The starting design was a 112-residue nanobody set against a patch of strands and loops on its target, an endospore appendages core domain-containing protein from Fictibacillus.

Target sequence: MKQRARPNLCPASSPPESCSCIYPRNKEPFFPVPPSQPEVITDEISGTIQQPSDGRPVQYWRWLDRENLPAASLTITSQCLSVMDVYVDTTGNGQSDMLVFTISQYGQSRSATLPCIAALEIVCSGHTELCSGRYGLSIHYIKR

Starting binder: EVQLVESGGGLVQAGGSLRLSCVASGITSLSIFMAWYRQPPGNERDWVATIHNAHTNYADSVKGRFTVSRDNAKNTLYLQMNSLEPEDTATYYCWDHYYDIWGQGTLVTVSS

The predicted pose of the binder on its target:
């Protein structure tokens, strides 16, 4: 279903062009110089997770600009029996300051949306020697 | 300058206990992400335990026997080691993720 049918929800006292669609009755291609608007860029990033289950953090993604950290939606899918602890750096200072979530079941996915992310690290521990899975990031930042 | 100093190692018989300390200096509070590693004689350094705030993780070989904890008022990270086995013999190091620094290590020897 497409939205935005318009409305022609107009008060009776309004000119006929004021119906409730957000459309003016007469759309002219007149563009006064608009204020500058920032362009939001979305990048989709994904990859495989493969690392020893030895408690050492492994970094899978980082943002190299020290400012203007992107927002992100993050998804991790486990393909192992090891416990995955998913850490992010939310400030860009090089410290993974947030444990986002833990995945402890084979085949389980977990996702989070973060207002700021500078790096993704994963720590694996448990019974299997190899920790495996997939990660996905949808990041959003302003182009200037 | 930020420094980490481990202490509390020594000789202990199998089945015994030790508590290691790692005191951080040059900072006002411990980093939230710290870990213990150990290097058995003639081998590479192995991970033992990680602490991130209150979240802890352990290598399978020590799970149930070792406990990592911190005392932020003393800028000290601890490793409580119980039911020690001869294979726990190693030099134990603390590691700070943020500064990427290690202590000098403290030797633990477990005799059978």
């Amino acid at each position: 279903m497409k939205q935005r049918a318009r409305p022609n929800l107009c008060p009776a006292s309004s000119p006929p062009e004021s119906c409730s669609c957000i459309y003016p009755r007469n759309k002219e291609p007149f563009f006064p110089v608009p204020p500058s608007q920032p362009e939001v860029i979305t990048d989709e990033i994904s990859g495989t997770i493969q690392q020893p289950s030895d408690g050492r953090p492994v970094q899978y993604w980082r943002w190299l600009d020290r400012e203007n950290l992107p927002a992100a939606s993050l998804t991790i899918t486990s393909q192992c029996l090891s416990v995955m602890d998913v850490y992010v750096d939310t400030t860009g200072n090089g410290q993974s300051d947030m444990l986002v979530f833990t995945i402890s079941q084979y085949g389980q996915s977990r996702s989070a949306t973060l207002p700021c992310i500078a790096a993704l690290e994963i720590v694996c521990s448990g019974h299997t020697e190899l920790c495996s899975g997939r990660y996905g990031l949808s990041i959003h930042y302003i182009k200037r | 300058e930020v420094q980490l100093v481990e202490s509390g190692g020594g000789l202990v018989q199998a089945g015994g206990s030790l508590r290691l300390s790692c005191v951080a200096s040059g900072i006002t509070s411990l980093s939230i992400f710290m870990a213990w590693y150990r290097q058995p004689p003639g081998n590479e350094r192995d991970w033992v335990a990680t602490i991130h705030n209150a979240h802890t993780n352990y290598a399978d070989s020590v799970k149930g026997r070792f406990t990592v904890s911190r005392d932020n008022a003393k800028n000290t990270l601890y490793l409580q080691m119980n039911s020690l086995e001869p294979e726990d013999t190693a030099t134990y190091y603390c590691w700070d993720h943020y500064y990427d620094i290690w202590g000098q290590g403290t030797l633990v020897t477990v005799s059978s």

All structures and binding effects here were computed, so experiments might show something different. Numbering runs sequentially along each chain and follows no antibody scheme.

The binder used all its hypervariable loops. In CDR1, Phe33 lay against target Pro57, Tyr87 and Ser96. In CDR2, His55 and Asn57 hydrogen-bonded to target Asp85, while His97 in CDR3 reached target Glu121. The framework also took part, with Tyr37 and Arg45 meeting target Arg56, and Trp47 covering target Asp54, Gly55 and Ser125.

The first variant, p.Phe33Glu, put a carboxylate in place of the ring that rested on target Pro57, Tyr87 and Ser96. Predicted affinity fell sharply. No reliable binding orientation emerged, probably because this largely nonpolar patch offered little compensation for burying a charge.

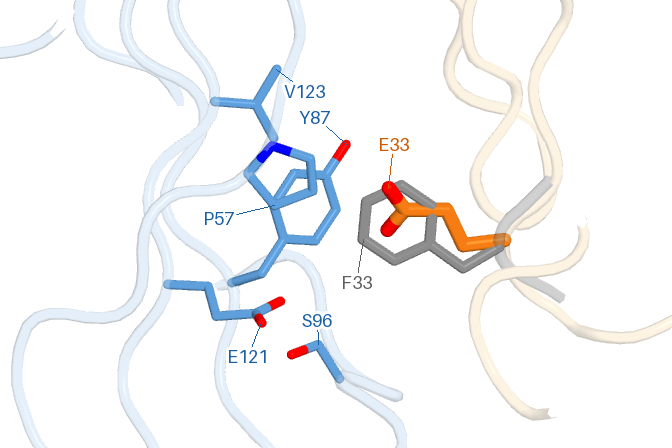
Binder p.Phe33Glu laid onto the earlier pose, with the old side chain gray, the new one orange, and target residues including Pro57, Tyr87 and Val123 blue. The close-ups each come from a single predicted structure, whose polar contacts are dashed; the text goes by what most predictions agree on, which may be fewer bonds.

Next door, p.Ile32Pro replaced a CDR1 side chain that touched target Gln95 and Asp97. The calculation strongly disfavored it. The binder could not be placed with confidence, and proline's rigid backbone may have distorted the loop beside Phe33.

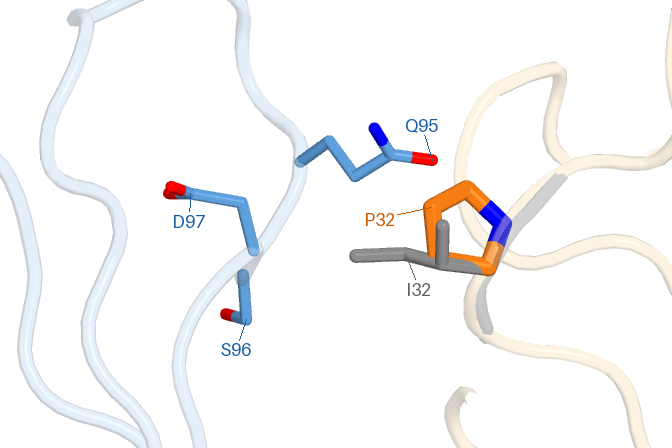
Binder p.Ile32Pro on the earlier pose, beside target Gln95, Ser96 and Asp97.

In CDR2, p.His52Asp removed a ring that contacted target Tyr87 and Met98 and hydrogen-bonded to the backbone of target Ser96. This variant was predicted to bind worse. Its placement was uncertain, but aspartate plausibly sacrificed ring packing while bringing a negative charge near target Asp97.

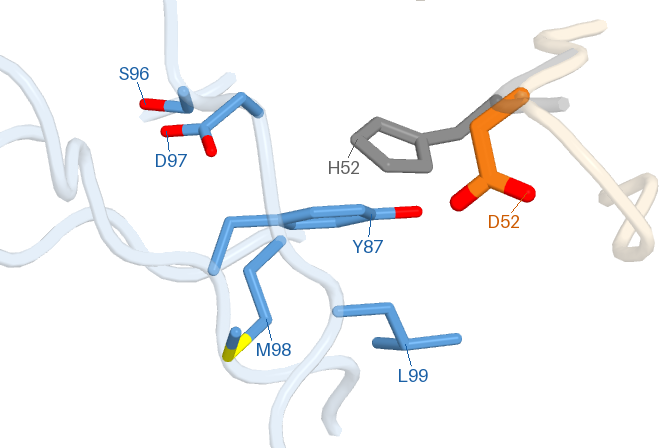
Binder p.His52Asp on the earlier pose, near target Tyr87, Ser96, Asp97 and Met98.

The replacement p.Phe33Tyr added a hydroxyl to the ring facing target Pro57, Tyr87 and Ser96. It was far inferior to the starting design by the score. No dependable pose resulted, suggesting that the site lacked room or a suitable partner for the polar tip.

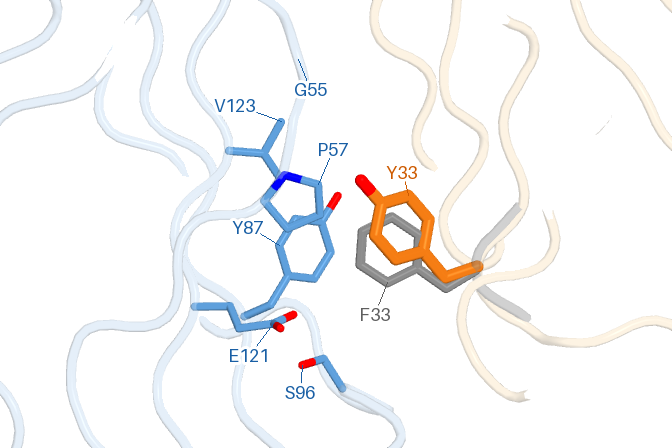
Binder p.Phe33Tyr on the earlier pose, among target Gly55, Pro57, Tyr87 and Val123.

With p.Phe33Trp, the same target patch was offered a larger aromatic group. This was predicted to destabilize the complex greatly. The orientation was unresolved, and the indole may simply have been too bulky.

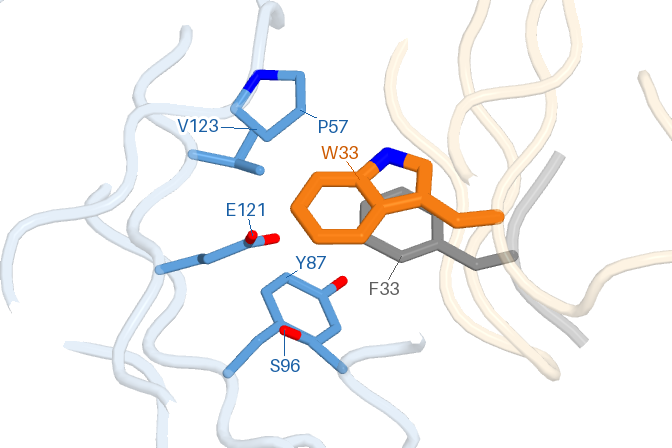
Binder p.Phe33Trp with target Pro57, Tyr87, Ser96, Glu121 and Val123.

In CDR1, p.Ser31Lys lengthened a residue that only grazed target Gln95. Predicted affinity fell, leaving the starting design as the current lead. The variant had no convincing pose, and serine's faint contact did not explain the loss.

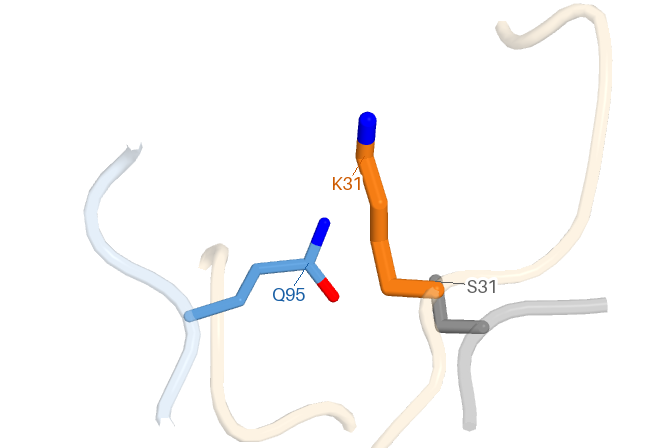
Binder p.Ser31Lys beside target Gln95.

In CDR3, p.His97Tyr replaced a histidine that leaned on target Gln95 and hydrogen-bonded to target Glu121. Predicted affinity rose sharply, and the variant became the current lead. Tyr97 kept a hydrogen bond to Glu121 and packed against both that residue and target Pro57. Elsewhere, binder Phe33 gained contact with target Val123, binder Trp95 met target Arg56, and binder Tyr98 bonded to the target's Ser96 backbone, although binder His55 lost its packing against target Asp85. The longer ring probably filled the space between Pro57 and Glu121 and helped seat its neighbors.

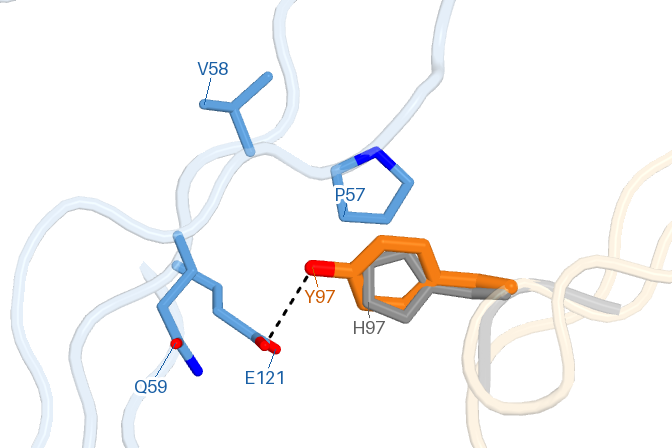
Binder p.His97Tyr, with the old binder laid onto the new pose, near target Pro57, Val58, Gln59 and Glu121.

On this background, p.Phe33Trp was tried again, with the phenylalanine now touching target Pro57, Tyr87 and Val123. The variant was predicted to bind far worse than the current lead. Again it could not be positioned reliably, consistent with a site too tight for tryptophan.

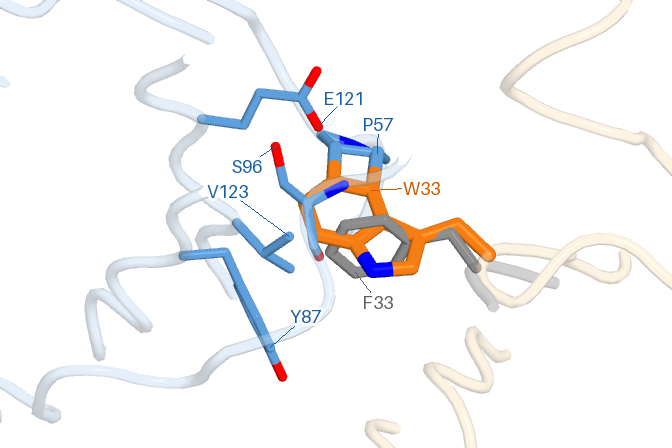
Binder p.Phe33Trp amid target Pro57, Tyr87 and Val123.

The replacement p.Ile32Leu moved the branch point of a residue that packed against target Gln95 and Asp97 and bonded to Gln95 through its own backbone. The calculation favored it, and it was carried forward with Tyr97. Leu32 retained the backbone bond and the Asp97 contact but no longer packed against Gln95. The contacts did not account for the gain, though branching farther from the backbone may have eased the loop's conformation.

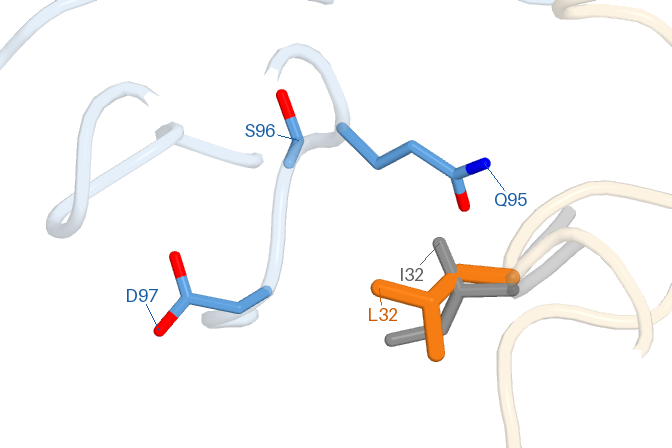
Binder p.Ile32Leu alongside target Gln95, Ser96 and Asp97.

Next, p.Tyr97Ile exchanged the phenol lying against target Pro57 and Glu121 for a shorter aliphatic group. It was inferior by the score. Ile97 still touched Pro57 but lost both the packing and the hydrogen bond with Glu121. Packing of binder Trp95 against target Pro57, and of binder Tyr98 against target Glu121, also disappeared. Hydrophobicity alone apparently could not replace tyrosine's reach and hydroxyl.

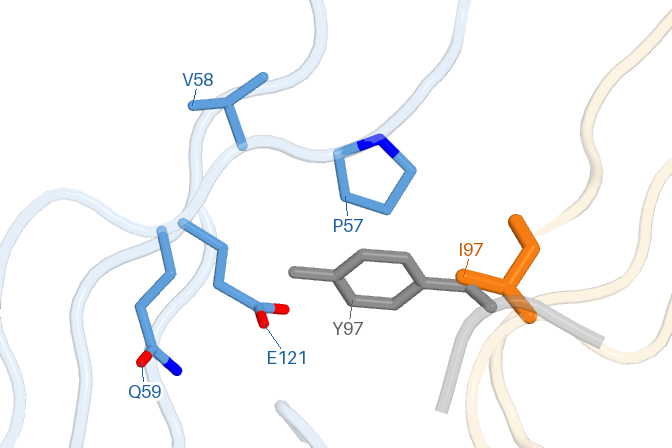
Binder p.Tyr97Ile with target Pro57, Val58, Gln59 and Glu121.

With p.Leu32Glu, an acid entered the position that contacted target Asp97 and made a backbone hydrogen bond to target Gln95. Predicted affinity dropped steeply. No trustworthy arrangement was found, with repulsion from Asp97 a likely cause.

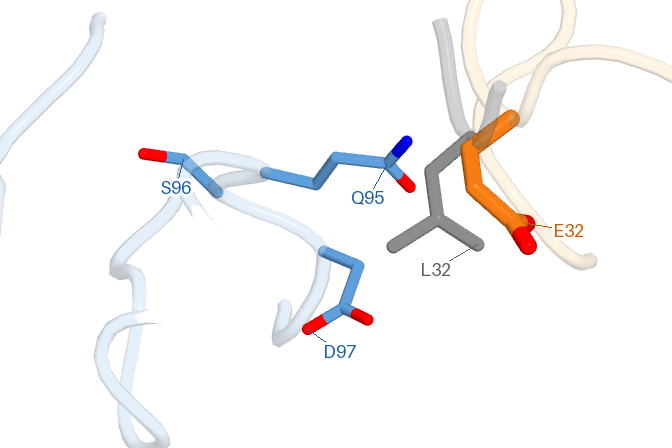
Binder p.Leu32Glu next to target Gln95, Ser96 and Asp97.

Earlier in CDR1, p.Thr28Asp altered a residue with no persistent target contact. Predicted affinity was essentially unchanged, and the replacement was not kept. Asp28 also stayed clear of the target, which probably explained why its charge was tolerated.

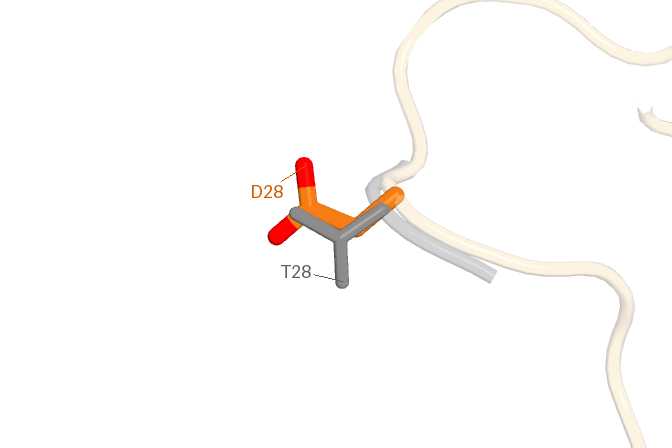
Binder p.Thr28Asp, with no target residue close enough to draw.

In CDR3, p.Tyr99Arg put a positive charge where tyrosine had made no steady contact. It was predicted to stabilize the complex and joined Leu32 and Tyr97 in the current lead. Arg99 made no lasting contact either, but binder Leu32 regained packing against target Gln95, as did binder His55 against target Asp85. Binder Tyr97 gained a hydrogen bond to the target's Pro57 backbone, while binder Ser31 lost one to target Gln95. The benefit seemed indirect, perhaps arising from a shift in CDR3 or long-range attraction to the site's acidic residues.

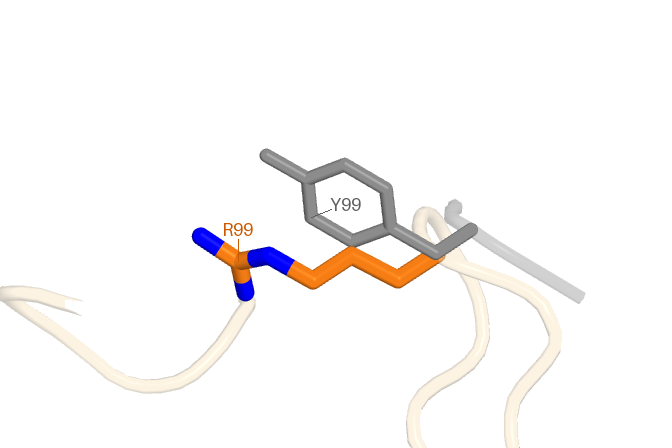
Binder p.Tyr99Arg, with no target residue within drawing range.

In CDR2, p.Asn53His changed a residue that merely brushed target Asp97. The calculation rated it about level with the current lead, so asparagine stayed. His53 remained just as peripheral, and the bond from binder Tyr97 to the target's Pro57 backbone vanished without an evident cost.

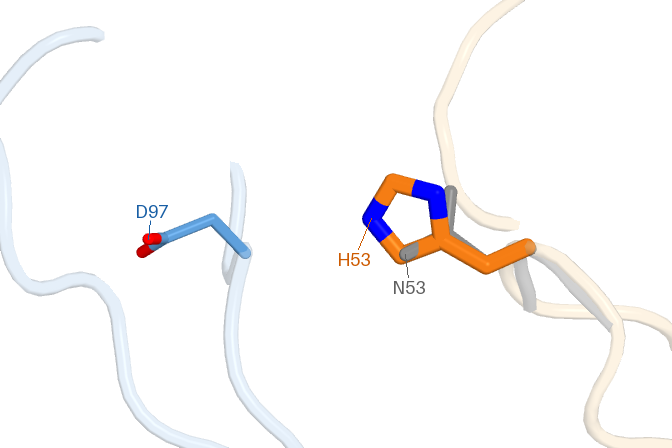
Binder p.Asn53His near target Asp97.

The replacement p.Phe33Leu set a smaller, nonaromatic side chain where the ring met target Pro57, Tyr87 and Val123. It was heavily disfavored by the calculation. Leu33 reached only Pro57. Binder Tyr37 gained a hydrogen bond to target Arg56, but binder Thr50 and Asn57 lost theirs to the target's Gly55 backbone and Ser125, respectively, and binder His52 left target Asp97. Leucine probably underfilled the site and unsettled CDR2.

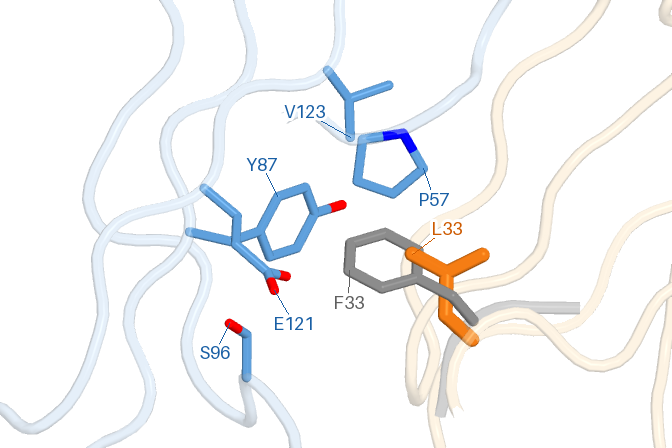
Binder p.Phe33Leu facing target Pro57, Tyr87 and Val123.

In CDR3, p.Tyr98Gln replaced a tyrosine that packed against target Gln95 and Glu121 and hydrogen-bonded to Glu121 and the target's Ser96 backbone. The variant was predicted to bind worse. Gln98 still touched Gln95 and bonded to the backbone of target Gly94, but the links to Ser96 and Glu121 were gone, as was binder Tyr97's bond to target Pro57. The flexible amide seemed unable to bridge the surface as the ring had.

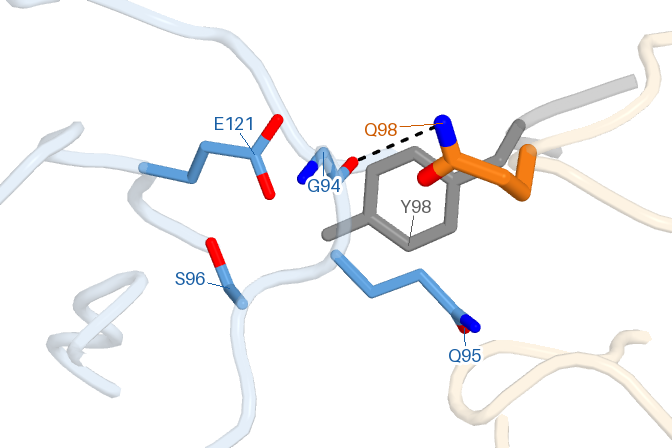
Binder p.Tyr98Gln with target Gly94, Gln95, Ser96 and Glu121.

With p.Ser31His, a ring replaced the small CDR1 residue that skimmed target Gln95. Predicted affinity fell greatly, and the current lead stood. No pose was secure enough to reveal a cause, although the lysine and histidine results together suggested that the loop needed a small residue here.

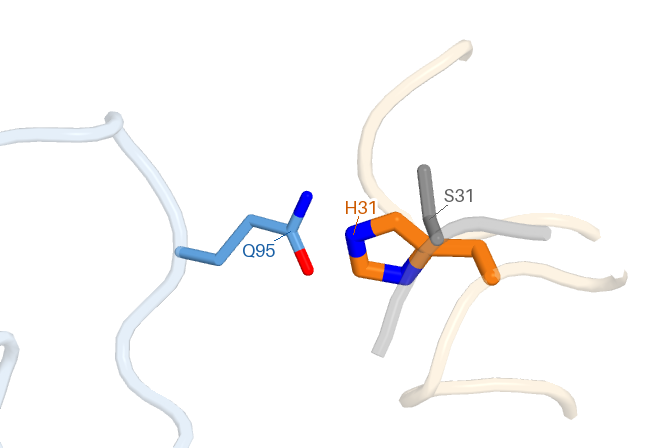
Binder p.Ser31His beside target Gln95.

The best design overall carried p.Ile32Leu/p.His97Tyr/p.Tyr99Arg. It was predicted to bind far better than the starting design, with a confidently modelled interface.

Final binder: EVQLVESGGGLVQAGGSLRLSCVASGITSLSLFMAWYRQPPGNERDWVATIHNAHTNYADSVKGRFTVSRDNAKNTLYLQMNSLEPEDTATYYCWDYYRDIWGQGTLVTVSS

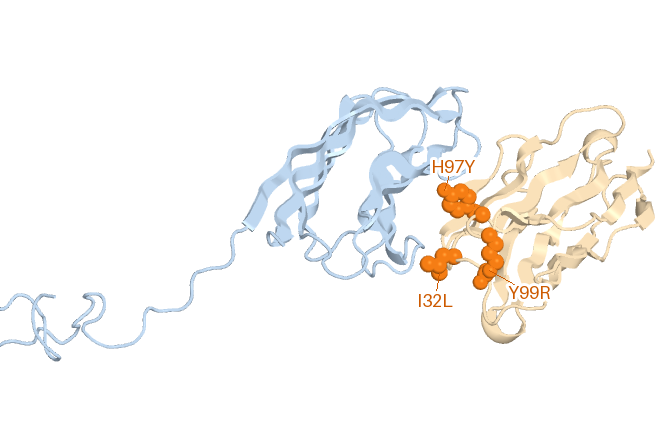
The whole final complex, with the target pale blue, the binder pale orange, and the side chains of binder Leu32, Tyr97 and Arg99 as orange spheres.

Against this target, the predictions favored a closely fitted aromatic core. Binder position 33 needed phenylalanine against target Pro57, Tyr87 and Val123, since acidic, hydroxylated, larger and smaller alternatives all fared far worse. Tyrosines at binder positions 97 and 98 combined ring packing with hydrogen bonds to target Glu121 and the nearby target backbone. Around this core, the calculation preferred binder Leu32, His52 and, apparently indirectly, Arg99. Binder Trp47, Thr50, His55, Asn57 and Trp95 also supported the modelled interface but were never varied, while positions 28 and 53 tolerated the replacements tried. The predictions argued against acids at binder positions 32 and 52 near target Asp97, proline at 32, and bulky side chains at 31.